Student: Which surface of the target, an addiction module antitoxin from Pseudomonadota, does this antibody Fv cover?

Target: MTRVSKEFIHEGRYCAEVQVELIEDDTAWSPYLSPAEVRKLECAREALRRGDLTEAAKYGRVFELMPVAAE

Starting Fv: VH: QVQLVQSGAEVKKPGSSVKVSCKASGYIFIASATSWVRQAPGQGLEYLGIISQIYGKTNYNEKFKGRVTITADKSTSTAYMELSSLRSEDTAVYYCARYDPTYSPPGGYFDVWGQGTMVTVSS VL: DVVMTQSPLSLPVTLGQPASISCRSSQSVKNSDGNTNLYWFQQRPGQSPRRLIYEVSNRDSGVPDRFSGSGSGTDFTLKISRVEAEDVGVYYCMQARKPTATFGQGTKLEIK

Here is the predicted structure of the unmutated complex.
């Protein structure tokens, strides 16, 4: 069976909220990600690292992290 | 480059606790598990436990149940091992090691190890 | 619980000669998909362990072909066809019965 999880990828001043499916079956001691879901997270991270926010947004919501306090 | 970097050496008194960190880089932290293994001076390798970072599920060697706690922080890609009620026999080098369930070449159990953290328990 | 037993525990070898290390498990380490969760690690003096062999016989990238693993059931062997000075260290077998890992006692390889 599978279930959905929202996972956050942080790179520098950016963060992407990426939805992934967790696989829960009797072949593993813990729920896990398929290779395709892992590749999705890798693609999101690589896009954030190079600052390509348009590409990153294909994988989920993208946030810019900003300081709360001035100075 | 896939890398595990551990916190520095610690000197502790009997009865206290120690918490060792293991920071991962170069891979998707939540796609793997992190295990802890120790080695007392002149002795062999001893498995302590493991955490699956995506789900937070843990498994511990029964020898250490009740004294070892393994956690992970997804936001910093860091795993932790805490050992409580320290004894002189707990003097050892503590390693973290990756389990990569994808088995993408080469993947699998303990394909990457941290540099080790010496924990010395003495009066 | 699986117990992993290595022999010999101390292995002095002449340079250029073969070495063989035995590892026996108290139970089969073959999982339901037919893979055997048996691993070999090398620890050189003062270093972290390094994986040499995964799933009985597969060499990791960068491991010289003089290292080979074999075995089935409960009996496994690591062989070094021609020992070199850089091979000094302690060798561990390990089984991984998800998620638990169990190491052998280690075999210290020395040049005599």
């Amino acid at each position: 069976m599978t279930r959905v999880s929202k996972e956050f990828i942080h790179e520098g001043r950016y963060c992407a909220e990426v939805q992934v499916e967790l696989i829960e079956d009797d072949t593993a001691w813990s729920p896990y990600l398929s290779p395709a879901e892992v590749r999705k997270l890798e693609c999101a991270r690589e896009a954030l690292r190079r600052g390509d926010l348009t590409e990153a947004a294909k994988y989920g919501r993208v946030f810019e992290l900003m300081p709360v306090a001035a100075e | 480059q896939v890398q595990l970097v551990q916190s520095g050496a610690e000197v502790k008194k009997p009865g206290s606790s120690v918490k060792v960190s293991c920071k991962a880089s170069g891979y998707i932290f939540i796609a793997s598990a992190t295990s802890w293994v120790r080695q007392a001076p002149g002795q062999g390798l001893e498995y302590l436990g493991i955490i699956s970072q995506i789900y937070g599920k843990t498994n511990y060697n029964e020898k250490f149940k009740g004294r070892v706690t393994i956690t992970a922080d997804k936001s910093t890609s860091t795993a932790y091992m805490e050992l409580s009620s320290l004894r002189s026999e707990d003097t050892a080098v503590y390693y973290c090691a990756r389990y990569d369930p994808t088995y993408s070449p080469p993947g699998g159990y303990f394909d990457v190890w941290g540099q080790g953290t010496m924990v010395t328990v003495s009066s | 619980d699986v117990v992993m037993t290595q022999s010999p525990l101390s292995l002095p070898v002449t340079l250029g000669q073969p070495a063989s290390i035995s590892c026996r498990s108290s139970q089969s380490v073959k999982n339901s998909d037919g893979n055997t969760n048996l691993y070999w690690f090398q620890q050189r003096p003062g270093q972290s362990p390094r994986r040499l062999i995964y799933e009985v016989s597969n060499r990791d990238s960068g491991v010289p072909d003089r290292f080979s693993g074999s075995g089935s059931g409960t009996d496994f062997t690591l062989k070094i066809s021609r020992v070199e000075a850089e091979d000094v260290g302690v060798y561990y077998c390990m089984q991984a019965r998800k998620p638990t890992a169990t190491f052998g006692q280690g075999t210290k390889l020395e040049i005599k």

Tutor: It covers a helix bearing V38, L41, E42 and R45, strand residues E7 and L22, and a loop around W29. Binder residues carry HC or LC for heavy or light chain, unprefixed residues are the target's, and numbering is sequential along each chain. All complexes are modeled, so every outcome is a prediction rather than a measurement.

Student: What does HC A31W+Y55Q+N59Y do?

Tutor: This mutant ranks far worse than its parent, the best design so far. HC A31 originally rests against V38, HC Y55 against R3 and P31, and HC N59 grazes W29. The mutant cannot be placed reliably. Tryptophan may crowd the helix, but no replacement is tested alone.

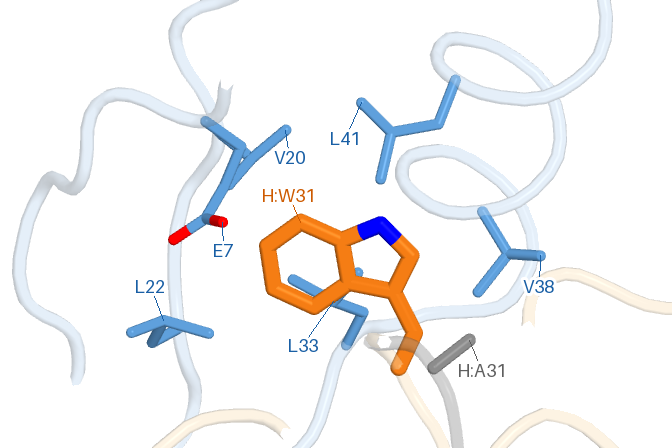
HC A31W near V38 and L41, with the old side chain gray, the new one orange and target residues blue. The close-ups each come from a single predicted structure, whose polar contacts are dashed; a bond that most other predictions lack is treated as absent in the text.

Student: And HC Y27P+N59S+T102R?

Tutor: Predicted affinity decreases. HC S59 settles against W29, but HC R102 finds no lasting partner, and HC P27 loses tyrosine's backbone hydrogen bond to R45. Proline may restrict CDR-H1.

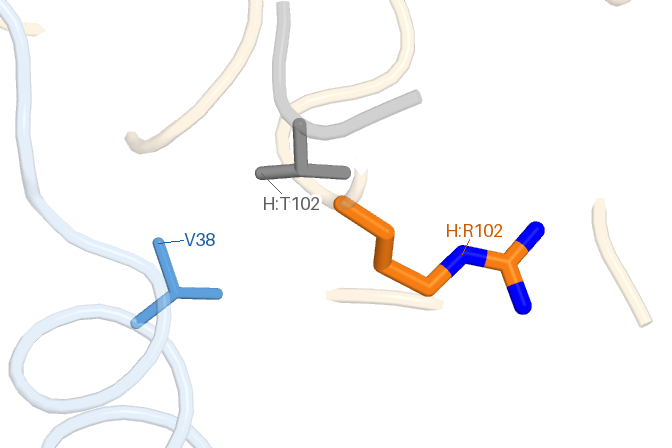
HC T102R beside V38.

Student: What about HC S104R?

Tutor: It is predicted to be neutral, so the parent stays. Unlike serine, this CDR-H3 arginine reaches P35 and forms a salt bridge with E42. Desolvating the charges may cancel the gain.

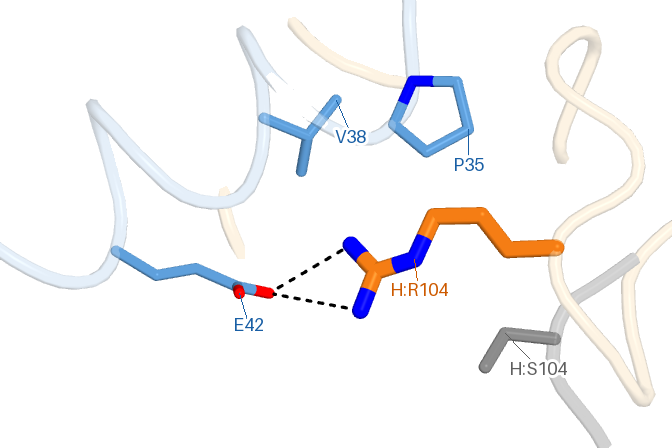
HC S104R with P35, V38 and E42.

Student: How does HC I28V+T102V with LC N31D fare?

Tutor: It ranks better and becomes the parent. HC V28 keeps isoleucine's contacts with L41, E42 and R45. HC V102 lies against P35, where threonine only brushed V38, and LC D31 has no stable contact. HC I30 gains I9, and R45's hydrogen bond shifts to the HC G26 backbone. Better nonpolar packing is plausible, but the credit cannot be divided.

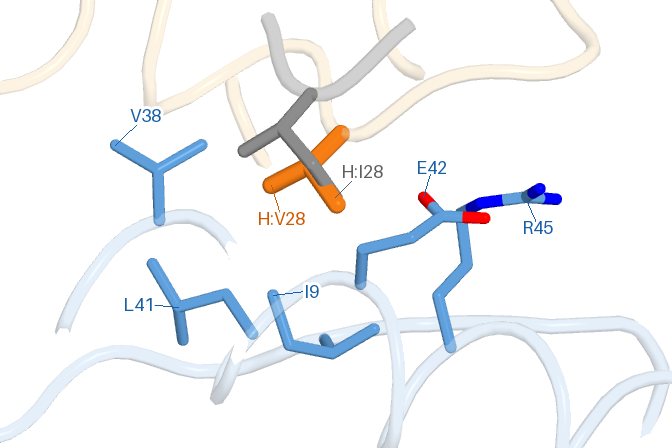
HC I28V with L41, E42 and R45.

Student: What happens with HC Y27W+Y55T+K57L?

Tutor: Predicted affinity is about unchanged, and the parent stays. HC W27 remains peripheral. In CDR-H2, HC T55 adds a hydrogen bond to S30, while HC L57 gives up lysine's packing and hydrogen bond with W29. These changes may offset each other.

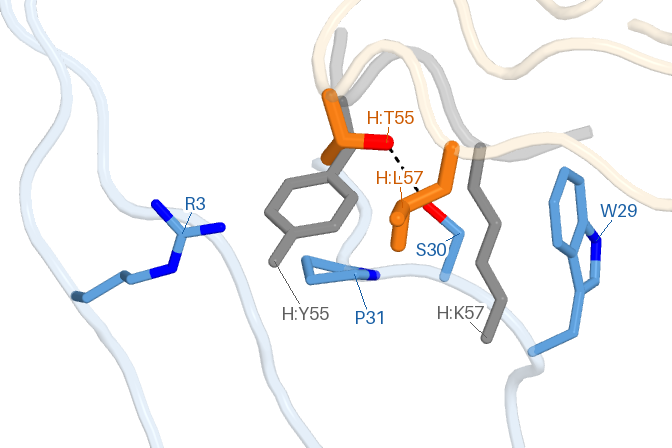
HC Y55T+K57L with W29, S30 and P31.

Student: And HC G26K+I54L+N59I?

Tutor: The calculation disfavors it. HC L54 adds L33 and HC I59 leans on W29, but HC K26 loses glycine's backbone bond to R45, and HC I30 leaves L41. The added hydrophobic contacts apparently do not compensate.

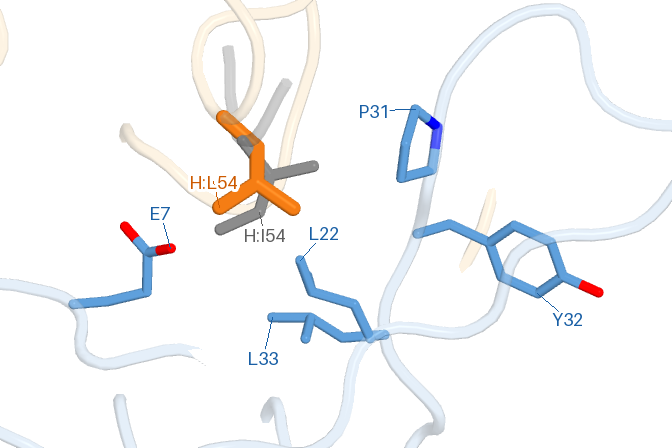
HC I54L with E7, L22 and L33.

Student: What about HC G26N+Y27R+I51L?

Tutor: It is expected to be a much weaker binder, and it docks differently. HC N26 loses the R45 bond, HC R27 only skims E11 and R45, and HC L51 loses a faint W29 contact. Glycine may allow a backbone shape that asparagine and lysine adopt less readily.

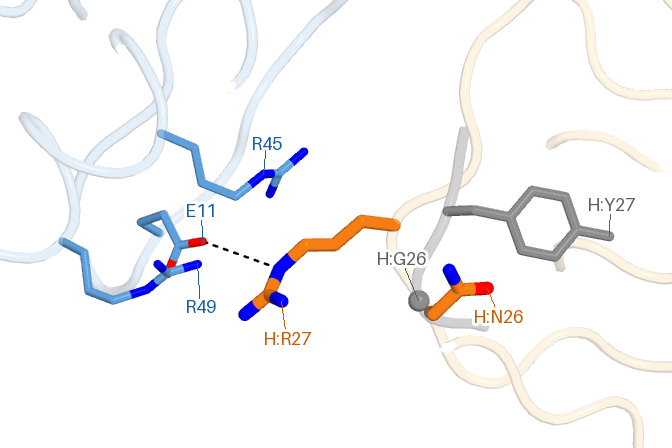
HC G26N+Y27R near E11, R45 and R49, with the old binder laid onto the new pose.

Student: What does HC I54L do alone?

Tutor: It ranks worse. Leucine still meets E7 and L22, but HC I30 loses L41 and HC Y103 loses V38. Moving the side chain's branch point seems to disturb packing elsewhere.

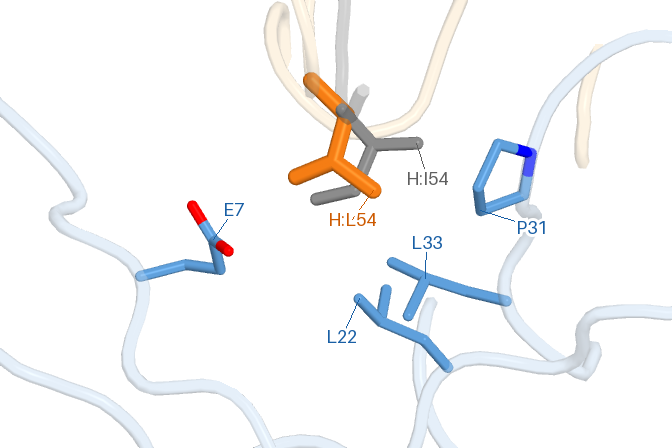
HC I54L amid E7, L22, P31 and L33.

Student: And HC Y27E+I30K+Y103R?

Tutor: Predicted affinity decreases sharply, and no trustworthy pose emerges. In the parent, HC Y27 is marginal, HC I30 sits against E7, I9 and L41, and HC Y103 engages V38 and E42. Burying new charges near those hydrophobic residues is probably costly.

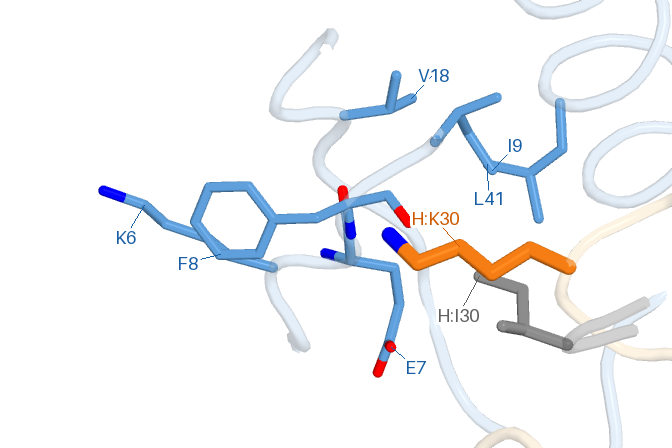
HC I30K near E7, I9 and L41, with the mutant laid onto the parent's pose.

Student: How does HC Y27F+V28L+Y55F compare?

Tutor: It ranks far worse. HC F55 adds R3 and L22, and HC L28 gains a backbone bond to E42. However, HC G26, HC F27 and HC L28 all lose their hold on R45, and HC I30 loses I9. Even conservative replacements may displace CDR-H1.

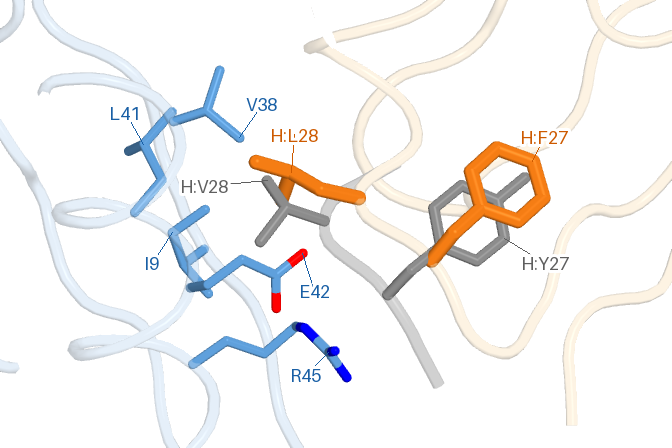
HC Y27F+V28L with L41, E42 and R45.

Student: What about HC Y103N?

Tutor: It is predicted to be strongly deleterious. Tyrosine covers V38 and hydrogen-bonds to E42, whereas asparagine holds neither, presumably because it is too short. New contacts from HC Y55 to R3 and L22 do not rescue it.

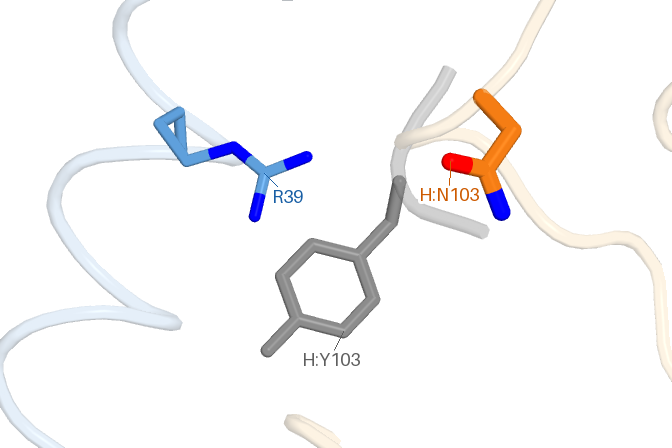
HC Y103N near R39, with the old binder laid onto the new pose.

Student: And HC Y55D+S104R with LC D33K?

Tutor: Predicted affinity increases, and all three enter the parent. HC D55 retains P31, and HC R104 reaches P35. In CDR-L1, LC K33 presses against T27 and forms a salt bridge with D25, while LC S32 bonds to D26. Some packing on V38 and L41 disappears, including that of HC Y103. Lysine plausibly suits this acidic stretch better than aspartate, though its effect is not isolated.

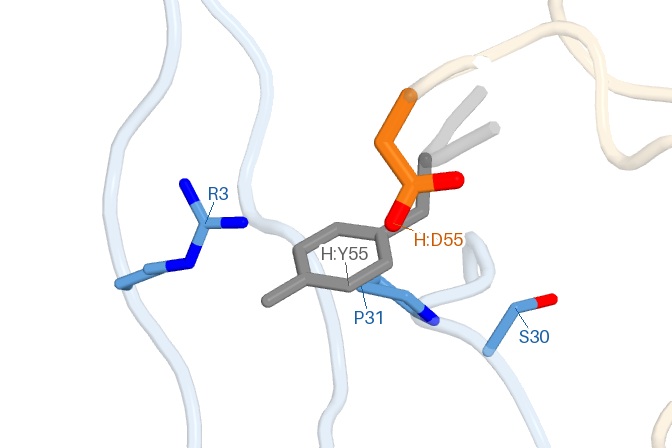
HC Y55D with R3, S30 and P31.

Student: What does HC I54Y do?

Tutor: The calculation strongly disfavors it. Tyrosine adds hydrogen bonds to S5 and E7 but loses P31, while HC I30 leaves I9 and HC S75 leaves H10. Together with leucine's result, this suggests that the site prefers isoleucine's shape.

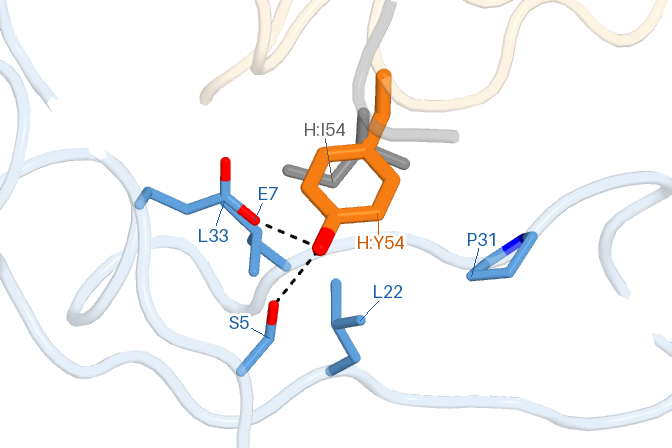
HC I54Y with S5, E7, L22 and P31.

Student: How about HC V28M+P101L with LC V56A?

Tutor: A weaker binder is expected. HC M28 adds V38 but loses a backbone bond to E42, HC L101 trades V38 for Y32 and L33, and LC A56, like valine, has no lasting contact. Packing on I9 and H10 disappears again, so the larger HC side chains may shift the antibody off the strand.

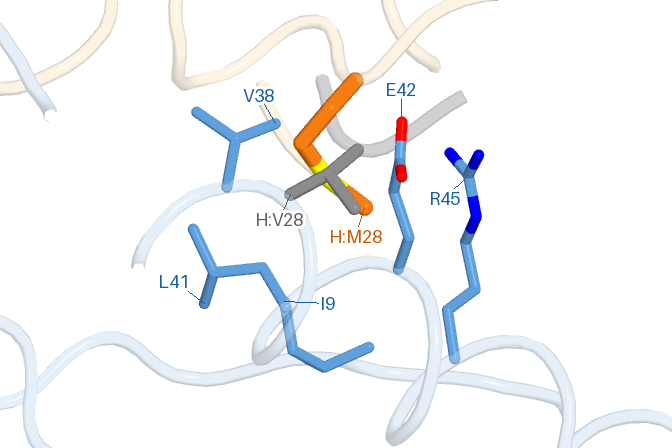
HC V28M with V38, L41, E42 and R45.

Student: And HC Y109W?

Tutor: It ranks about the same and is not kept. Tyrosine only grazes W29, and tryptophan has no consistent partner, so this ring probably contributes little directly.

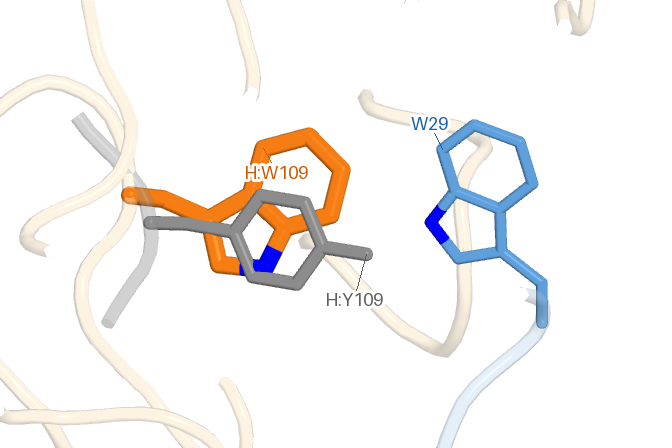
HC Y109W beside W29.

Student: What about HC Y99E?

Tutor: It is predicted to be beneficial and is carried forward. Neither side chain at this CDR-H3 position steadily touches the target. HC I54 gains L33, while hydrogen bonds from HC V28 to E42 and LC S32 to D26 vanish. The contacts do not explain the improvement.

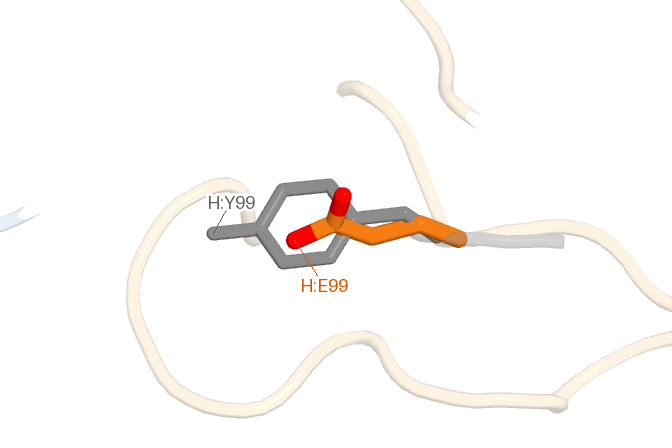
HC Y99E, with no target residue close enough to draw.

Student: Which design is best overall?

Tutor: The one combining HC I28V+Y55D+Y99E+T102V+S104R with LC N31D+D33K. It ranks far better than the start, and its interface is confidently predicted.

Its sequence is: VH: QVQLVQSGAEVKKPGSSVKVSCKASGYVFIASATSWVRQAPGQGLEYLGIISQIDGKTNYNEKFKGRVTITADKSTSTAYMELSSLRSEDTAVYYCAREDPVYRPPGGYFDVWGQGTMVTVSS VL: DVVMTQSPLSLPVTLGQPASISCRSSQSVKDSKGNTNLYWFQQRPGQSPRRLIYEVSNRDSGVPDRFSGSGSGTDFTLKISRVEAEDVGVYYCMQARKPTATFGQGTKLEIK

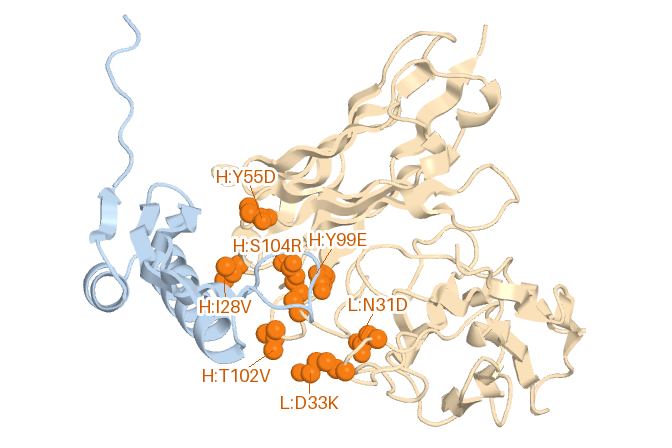
The final complex, with the target pale blue, the binder pale orange and side chains that differ from the start as orange spheres.

Student: So what does this target want from a binder?

Tutor: Along the helix and strands, the predictions favor compact, mostly nonpolar residues: HC G26 bonding to R45 through its backbone, HC V28 against L41, E42 and R45, HC P101 on V38, HC I30 on E7 and I9, and especially HC I54 among E7, L22, P31 and L33. Framework HC K74 supplies a positive partner for E7.

In the target's loop, they favor surrounding W29 with HC I50, HC S52, HC K57 and LC P99, offering S30 hydrogen bonds from HC S52 and HC R104, and placing LC K33 by T27. They also prefer HC E99, and tyrosine over asparagine at HC 103, although neither is a firm contact in the final model.

They disfavor leucine or tyrosine at HC 54, and combinations that put bulk or charge at HC 26, 28, 30 or 31. Added contacts are no assurance of higher predicted affinity when the existing fit is disturbed.